# Reading a minibinder interface with a DUF2190 family protein

The target is a DUF2190 family protein from Rhodospirillales, and the sequence shown may be a single domain of it. The binder is a 72-residue minibinder. Every structure and outcome here is a computational prediction, and none comes from an experiment.

Target sequence: MSTQIPCDADGVPIPALRLKPGGGHALAVTAASGRIGPFDPETCVVTVFATGPVLLRSGAATVTAAAGDHFFPEGVYATLSLGGAKNGRHTHLAAVRATADCLLYVSEME

Starting binder: GKIIFVKNIEEAKEIAREKLKYLKELAKGLNVAVSFDIELDGEIFDVNATMEKDGKISFDIFNDKEAFFIEE

Folding the sequences together gives this model.
């Protein structure tokens, strides 16, 4: 596990991550499913920000997004888990527009 | 979105390169990705193309029946 979480004075992990250098991504989101990835093998958390509402789905290299996938509003900066690094971790994030074409920014965290 | 008619895979790649070039300028050198749909030989394909910070480009062109992955 290469993600570095700082601890408080009692050795309890502080639940905050830092931005991974070089881990920034932008996707042009349209009616066609777009995909960002693969993320670095150690990346278990990303932040997302969309300039318009989108539908999201995380998954493997073949993931696509469609109607019925998870709604994500514009103008929100949020963290999403990709799952554990050992097994079942998602490596890609897919998106389609909910209304109009927009941009999805994704930052890998560490 | 609109389906883009292409005669061959190389045309799809050129379209993707132009879209990636534009987004790369806008995104100030981030890793960038674009997607669009094409029609090739009567079949509809999804195209997902990425350009990494170092300029390396990959193309994933697929539908329910087949997939092509190209790395440059």
């Amino acid at each position: 596990m290469s993600t570095q979480i700082p601890c408080d004075a009692d050795g309890v992990p502080i639940p905050a991550l830092r931005l991974k250098p070089g881990g920034g991504h932008a996707l042009a989101v349209t009616a066609a499913s777009g995909r960002i990835g693969p993320f670095d093998p150690e990346t278990c958390v990303v932040t997302v920000f969309a300039t318009g509402p989108v539908l999201l789905r995380s998954g493997a290299a073949t993931v696509t997004a469609a109607a019925g996938d998870h709604f994500f509003p514009e103008g929100v900066y949020a963290t999403l888990s990709l799952g554990g690094a050992k097994n079942g971790r998602h490596t890609h994030l897919a998106a389609v527009r909910a209304t109009a074409d927009c941009l999805l920014y994704v930052s890998e965290m560490e | 979105g609109k389906i883009i008619f292409v005669k061959n895979i190389e045309e799809a790649k050129e379209i993707a390169r132009e879209k990636l070039k534009y987004l790369k300028e806008l995104a100030k050198g981030l890793n960038v990705a674009v997607s669009f749909d094409i029609e090739l030989d009567g079949e509809i394909f999804d195209v997902n193309a990425t350009m990494e910070k170092d300029g390396k480009i990959s193309f994933d062109i697929f539908n329910d029946k087949e997939a092509f992955f190209i790395e440059e």

The binder lays its first strand alongside a target strand, with binder N31 and A33 making backbone hydrogen bonds along target G24, A26 and A28. Farther on, binder S35 hydrogen-bonds to the backbone of target A32, S33 and G34. Target R35 meets N48 from the binder's second strand and forms a salt bridge with D60 from the third.

From the binder's first helix and the loop after it, L23 rests on target A28, L26 on target L103, and L30 on target G24 and Y105. Each step makes one or more swaps in the parent sequence, the best design up to that point, and is judged against it.

## Step 1: T50K

Binder T50, on the second strand, only grazes target R35 and G37. Predicted binding verdict for lysine here: improved.

K50 hydrogen-bonds to the backbone of target G37, and binder N48 gains a bond to the backbone of target S33. Lysine's length probably lets it reach a carbonyl that threonine cannot. T50K joins the parent sequence.

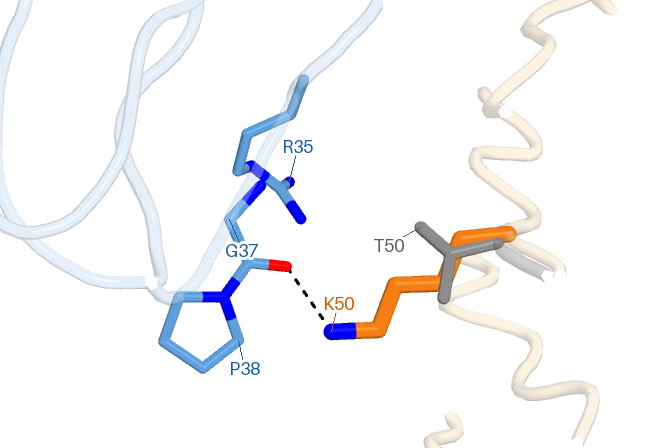
T50K near target R35, G37 and P38, with the old side chain in gray, the new one in orange and target residues in blue. Here and below, any dashes link polar atoms that lie close in one sampled model; the description keeps to bonds found in a majority of the models.

## Step 2: D37M/N48L

Binder D37, on the first strand, brushes target A32. Binder N48 bonds to the backbone of target S33 and R35 and leans on R35. The computed effect of the pair is neutral for binding.

M37 settles against target A31 and A32, while L48 lies on target G34 and R35 without asparagine's hydrogen bonds. Added nonpolar contact may offset lost polar contact, but the swaps cannot be separated. Neither is kept.

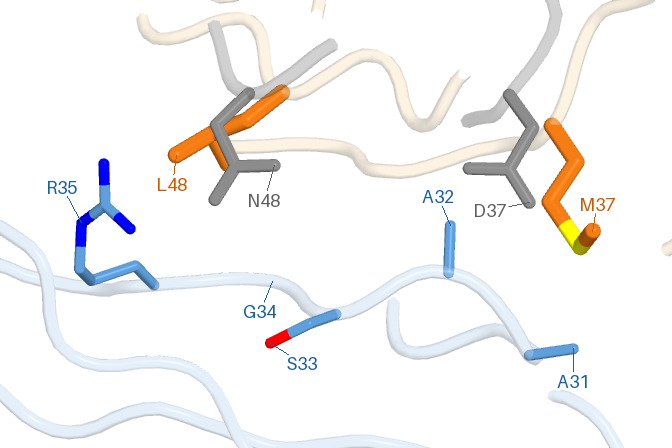
D37M/N48L beside target A31, A32, S33, G34 and R35.

## Step 3: D46N

Binder D46, on the second strand, has no lasting contact with the target. My read of the prediction for asparagine: probably a large gain in affinity.

N46 hydrogen-bonds to the backbone of target S33, and binder F62 now lies against target R35. Aspartate normally only accepts hydrogen bonds, whereas asparagine, nearly the same shape, can donate one to a carbonyl. That ability, perhaps with the removal of a charge, likely explains the gain. D46N is carried forward.

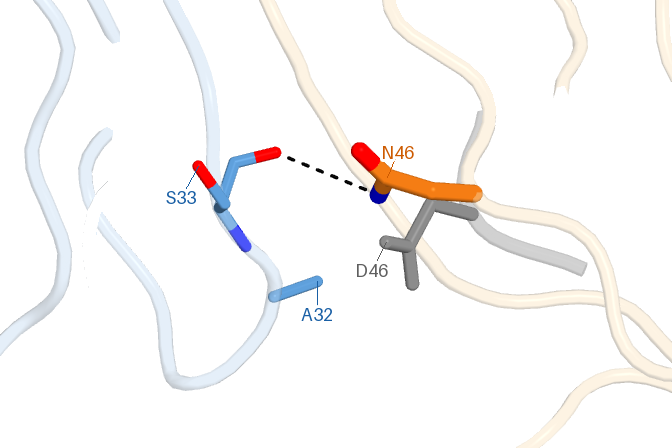
D46N next to target A32 and S33.

## Step 4: A33G

Binder A33, in the first strand, pairs through its backbone with target A26 and A28. With glycine, binding to the target drops, per the model.

The same hydrogen bonds remain, so the contacts do not explain the loss. Glycine's flexibility may make the strand costlier to hold in its pairing shape. The parent sequence keeps alanine.

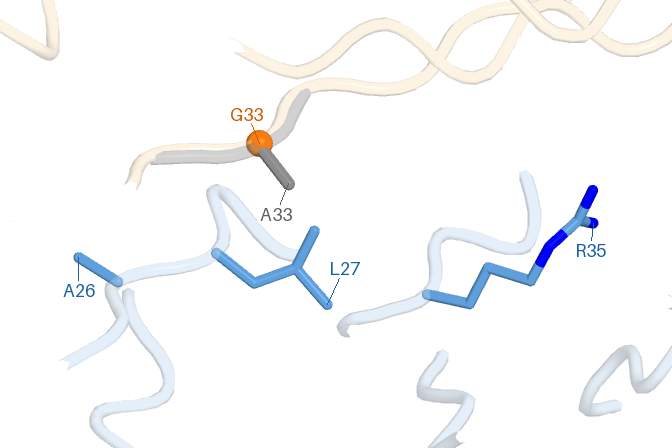
A33G with target A26, L27 and R35.

## Step 5: D37V

Binder D37 lies at the fringe of target A32. Predicted binding verdict for valine: much worsened.

V37 makes fuller contact with target A32, but binder S35 and N46 both lose their bonds to target S33, and binder F62 leaves target R35. Valine branches close to the backbone and may nudge its neighbors out of register, costing more than the new contact earns. The swap is dropped.

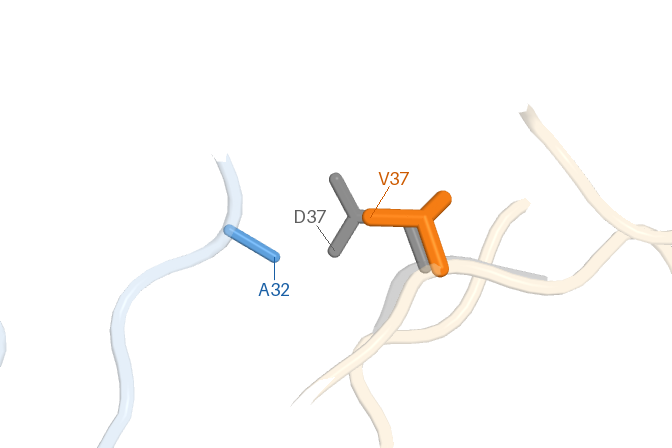
D37V beside target A32.

## Step 6: F36A

Binder F36, on the first strand, makes only glancing contact with target A32. The modelled effect of alanine is unfavorable for binding.

A36 grazes the same residue, while other contacts shift: binder L23 picks up target L27, and binder F62 moves from target T64 to target T62. The ring may support the binder's own fold and so position the interface indirectly. F36 stays.

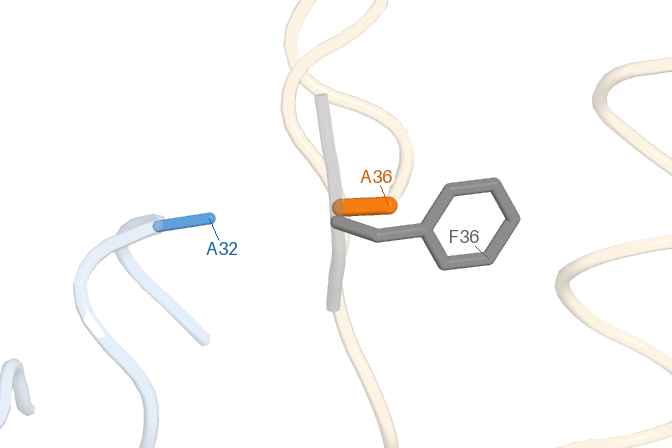
F36A near target A32.

## Step 7: D37T/N46H

Binder D37 skims target A32, and binder N46 bonds to the backbone of target S33. My read of the prediction: probably a large loss in affinity.

T37 still only skims target A32, and H46 rests on that alanine in place of bonding to S33. Binder S35 also loses target S33, though it gains bonds to target T30. Either swap could be responsible, since one removes a useful amide and the other branches as valine does. Both are discarded.

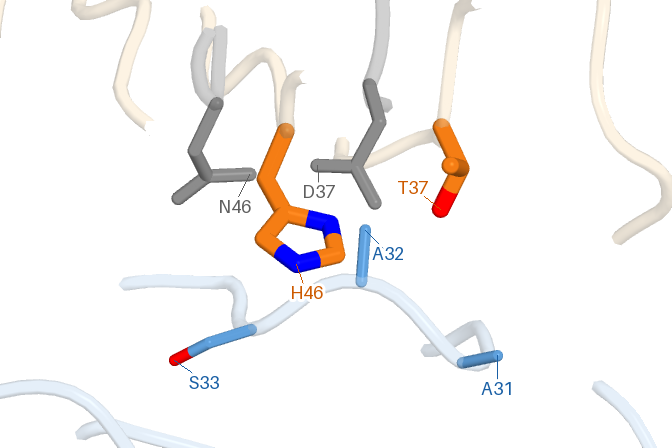
D37T/N46H alongside target A31, A32 and S33.

## Step 8: S35P/F62E

In the parent sequence, binder S35 bonds to the backbone of target A32 and S33. Binder F62, on the third strand, lies against target R35 and T64. With both swaps, binding rises, per the model.

P35 nestles among target A28, A32, S33 and G34, and binder V34 gains contact with target A28. E62 forms a salt bridge with target R35. A rigid ring fitting among small residues and an acid meeting arginine are both plausible benefits, but this step cannot divide the credit. Both enter the parent sequence.

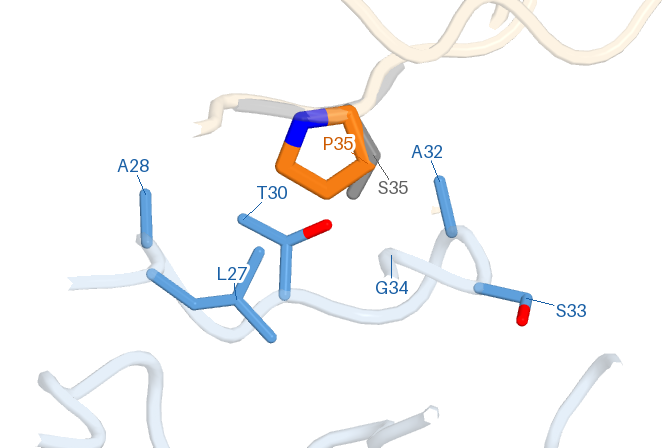
S35P among target L27, A28, T30, A32, S33 and G34.

## Step 9: K53A

Binder K53, in a loop, rests against target G22. Predicted binding verdict for alanine: steady.

A53 has no persistent target contact, which suggests that the lysine's touch at this edge is worth little. The parent sequence is unchanged.

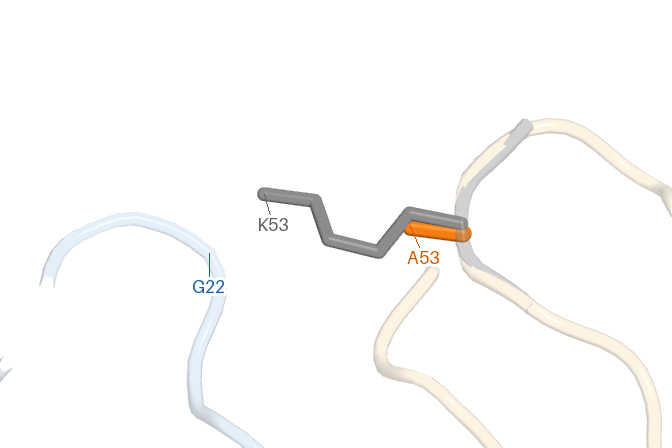
K53A near target G22.

## Step 10: L30Y/E62K

Binder L30 covers target G24, H25 and Y105, and binder E62 pairs with target R35. The computed effect is unfavorable for binding.

Y30 touches the same residues as leucine. K62 bonds to the backbone of target T62 but puts a positive charge beside target R35. Binder L26 also loses target L103, and binder N48 loses target S33. Repulsion is a likely contributor, although tyrosine's bulk may matter too. Neither swap is kept.

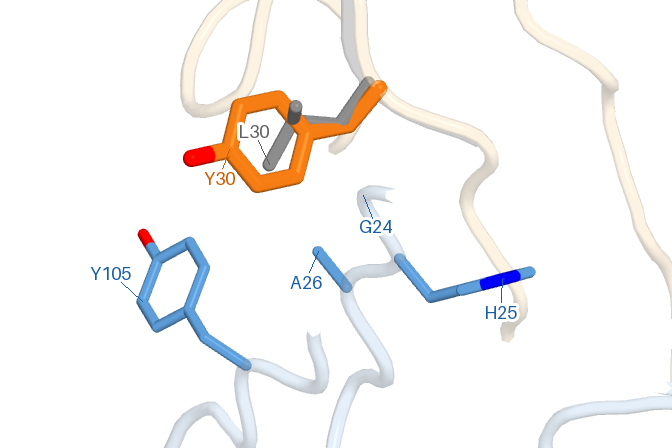
L30Y against target G24, H25, A26 and Y105.

## Step 11: V32I

Binder V32, in the first strand, has slight contact with target A26. My read of the prediction for isoleucine: probably no real difference.

I32 is just as marginal, so its extra carbon apparently finds nothing useful on the target. Binder N48 loses its bond to target S33 without evident cost. V32 remains.

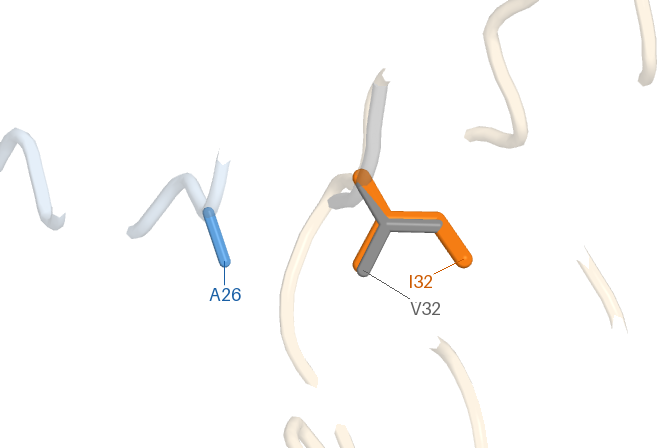
V32I beside target A26.

## Step 12: G1S/I57K

Binder G1, at the chain's start, grazes target A31, while binder I57, on the third strand, makes no regular target contact. With these swaps, binding holds steady, per the model.

S1 sits more fully against target A31, and K57 stays clear of the target. Binder N48 trades its bond to target S33 for contact with target R35. Both swapped positions seem peripheral to binding, and neither change is adopted.

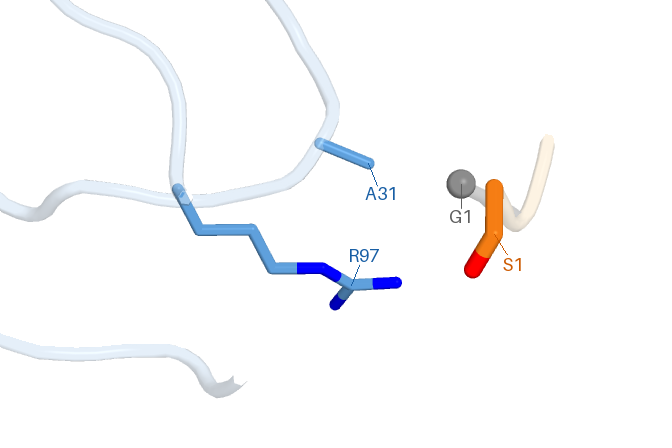
G1S with target A31 and R97.

## Step 13: L30M/K53N

Binder L30 lies over target G24, H25 and Y105, and binder K53 touches target G22. Predicted binding verdict for the pair: steady.

M30 keeps leucine's contacts and adds target A26, while N53 bonds to the backbone of target G22. Flexible methionine seems an adequate substitute, and position 53 again appears tolerant. The added contacts bring no clear benefit, so the parent sequence stands.

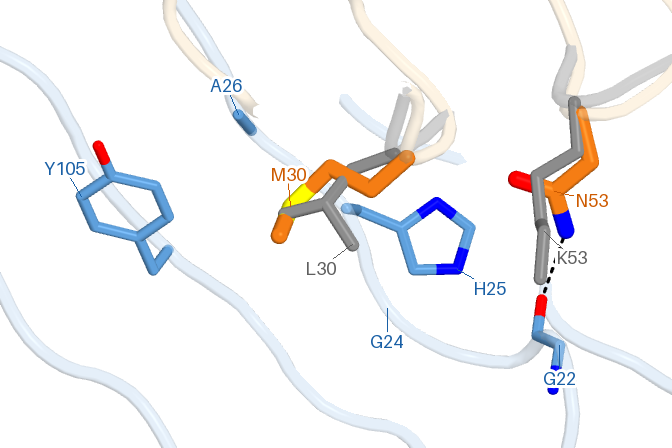
L30M/K53N with target G22, G24, H25, A26 and Y105.

## Step 14: L26V

Binder L26, on the first helix, leans on target L103. The modelled effect of valine is neutral for binding.

The shorter V26 only brushes target L103 and Y105, suggesting that close contact here is not essential. Leucine is retained.

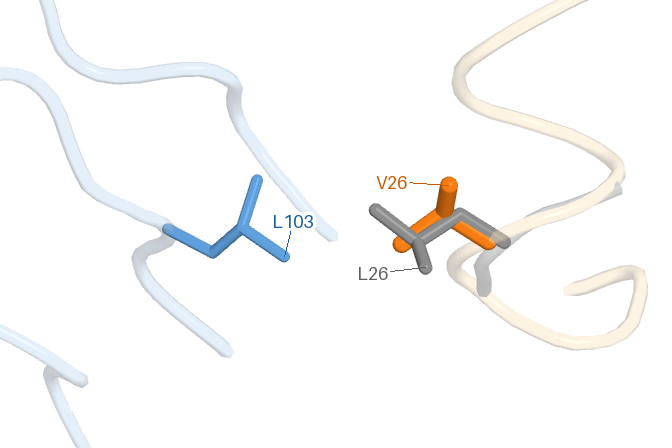
L26V near target L103.

## Step 15: P35S

Binder P35 fits against target A28, A32, S33 and G34. This swap restores serine while leaving binder E62 in place. My read of the prediction: probably a large loss in affinity.

S35 bonds to the backbone of target A32, S33 and G34, but binder V34 loses target A28 and binder N48 loses target S33 and G34. This isolates proline's value, which probably comes from its fit and rigidity. It also suggests that E62 alone does not account for the gain in step 8. P35 stays.

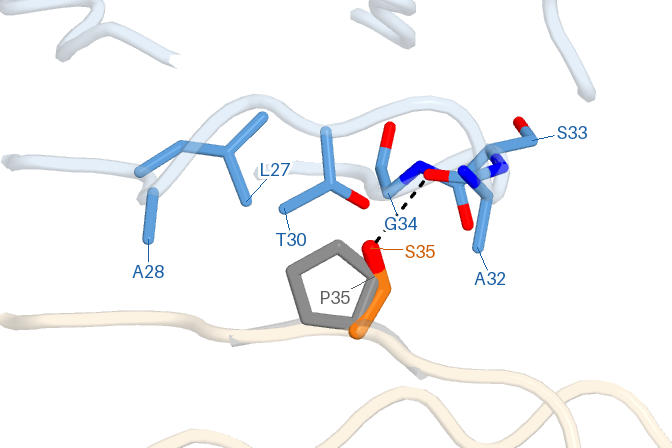
P35S among target L27, A28, T30, A32, S33 and G34.

## Step 16: L26Y/L30Y

Binder L26 contacts target L103, and binder L30 contacts target G24, H25 and Y105. With tyrosine at both positions, binding drops, per the model.

Y26 leaves target L103 and only grazes Y105, while Y30 keeps leucine's partners. Binder L23 picks up target L103, but binder N31 loses its bond to target G22. The rings may be too bulky for this patch. Both designs with Y30 fare worse, though neither tests it alone. These swaps are dropped.

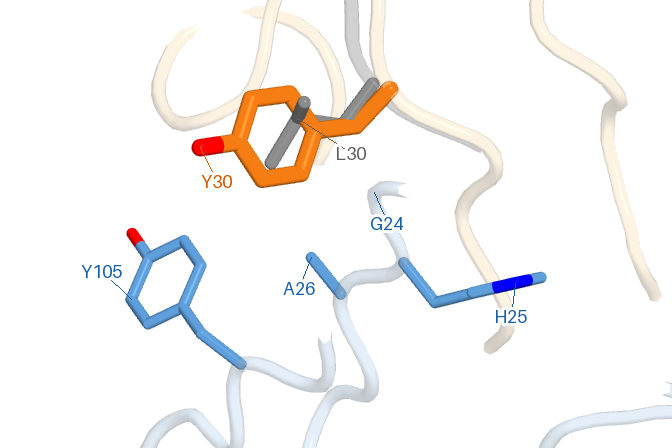
L30Y over target G24, H25, A26 and Y105.

## What this target wants from a binder

The best design comes from step 8 and carries S35P/D46N/T50K/F62E. It is predicted to bind far better than the starting design, with a confidently modelled interface.

Final binder: GKIIFVKNIEEAKEIAREKLKYLKELAKGLNVAVPFDIELDGEIFNVNAKMEKDGKISFDIENDKEAFFIEE

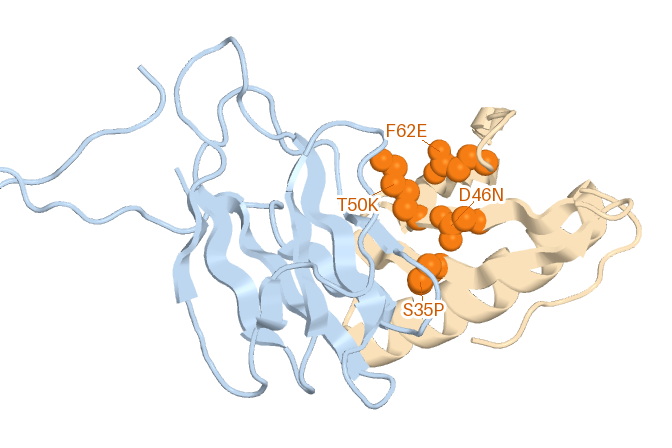
The whole final complex, with the target in pale blue, the binder in pale orange and side chains that differ from the start as orange spheres.

The predictions favor a firm binder strand paired with target G24 to A28 through binder N31 and A33, followed by proline at binder position 35 against the small residues of target A32 to G34. They also favor hydrogen-bond donors that reach the target backbone: asparagine at binder 46 for target S33, and lysine at binder 50 for target G37. Binder N48 adds to this network, though its bond to S33 seems dispensable.

Binder D60 and E62 complement target R35, but neither acid's benefit is shown on its own. Aliphatic side chains at binder 26 and 30 suit the patch around target L103 and Y105, and binder F36 is worth keeping despite its slight contact. Binder positions 1, 32, 53 and 57 tolerate the swaps tried.

The predictions disfavor glycine at binder 33, a return to serine at 35, alanine at 36 and valine at 37. On the weaker evidence of paired swaps, they also argue against tyrosine at binder 26 or 30, threonine at 37, histidine at 46 and lysine at 62, next to the target's arginine.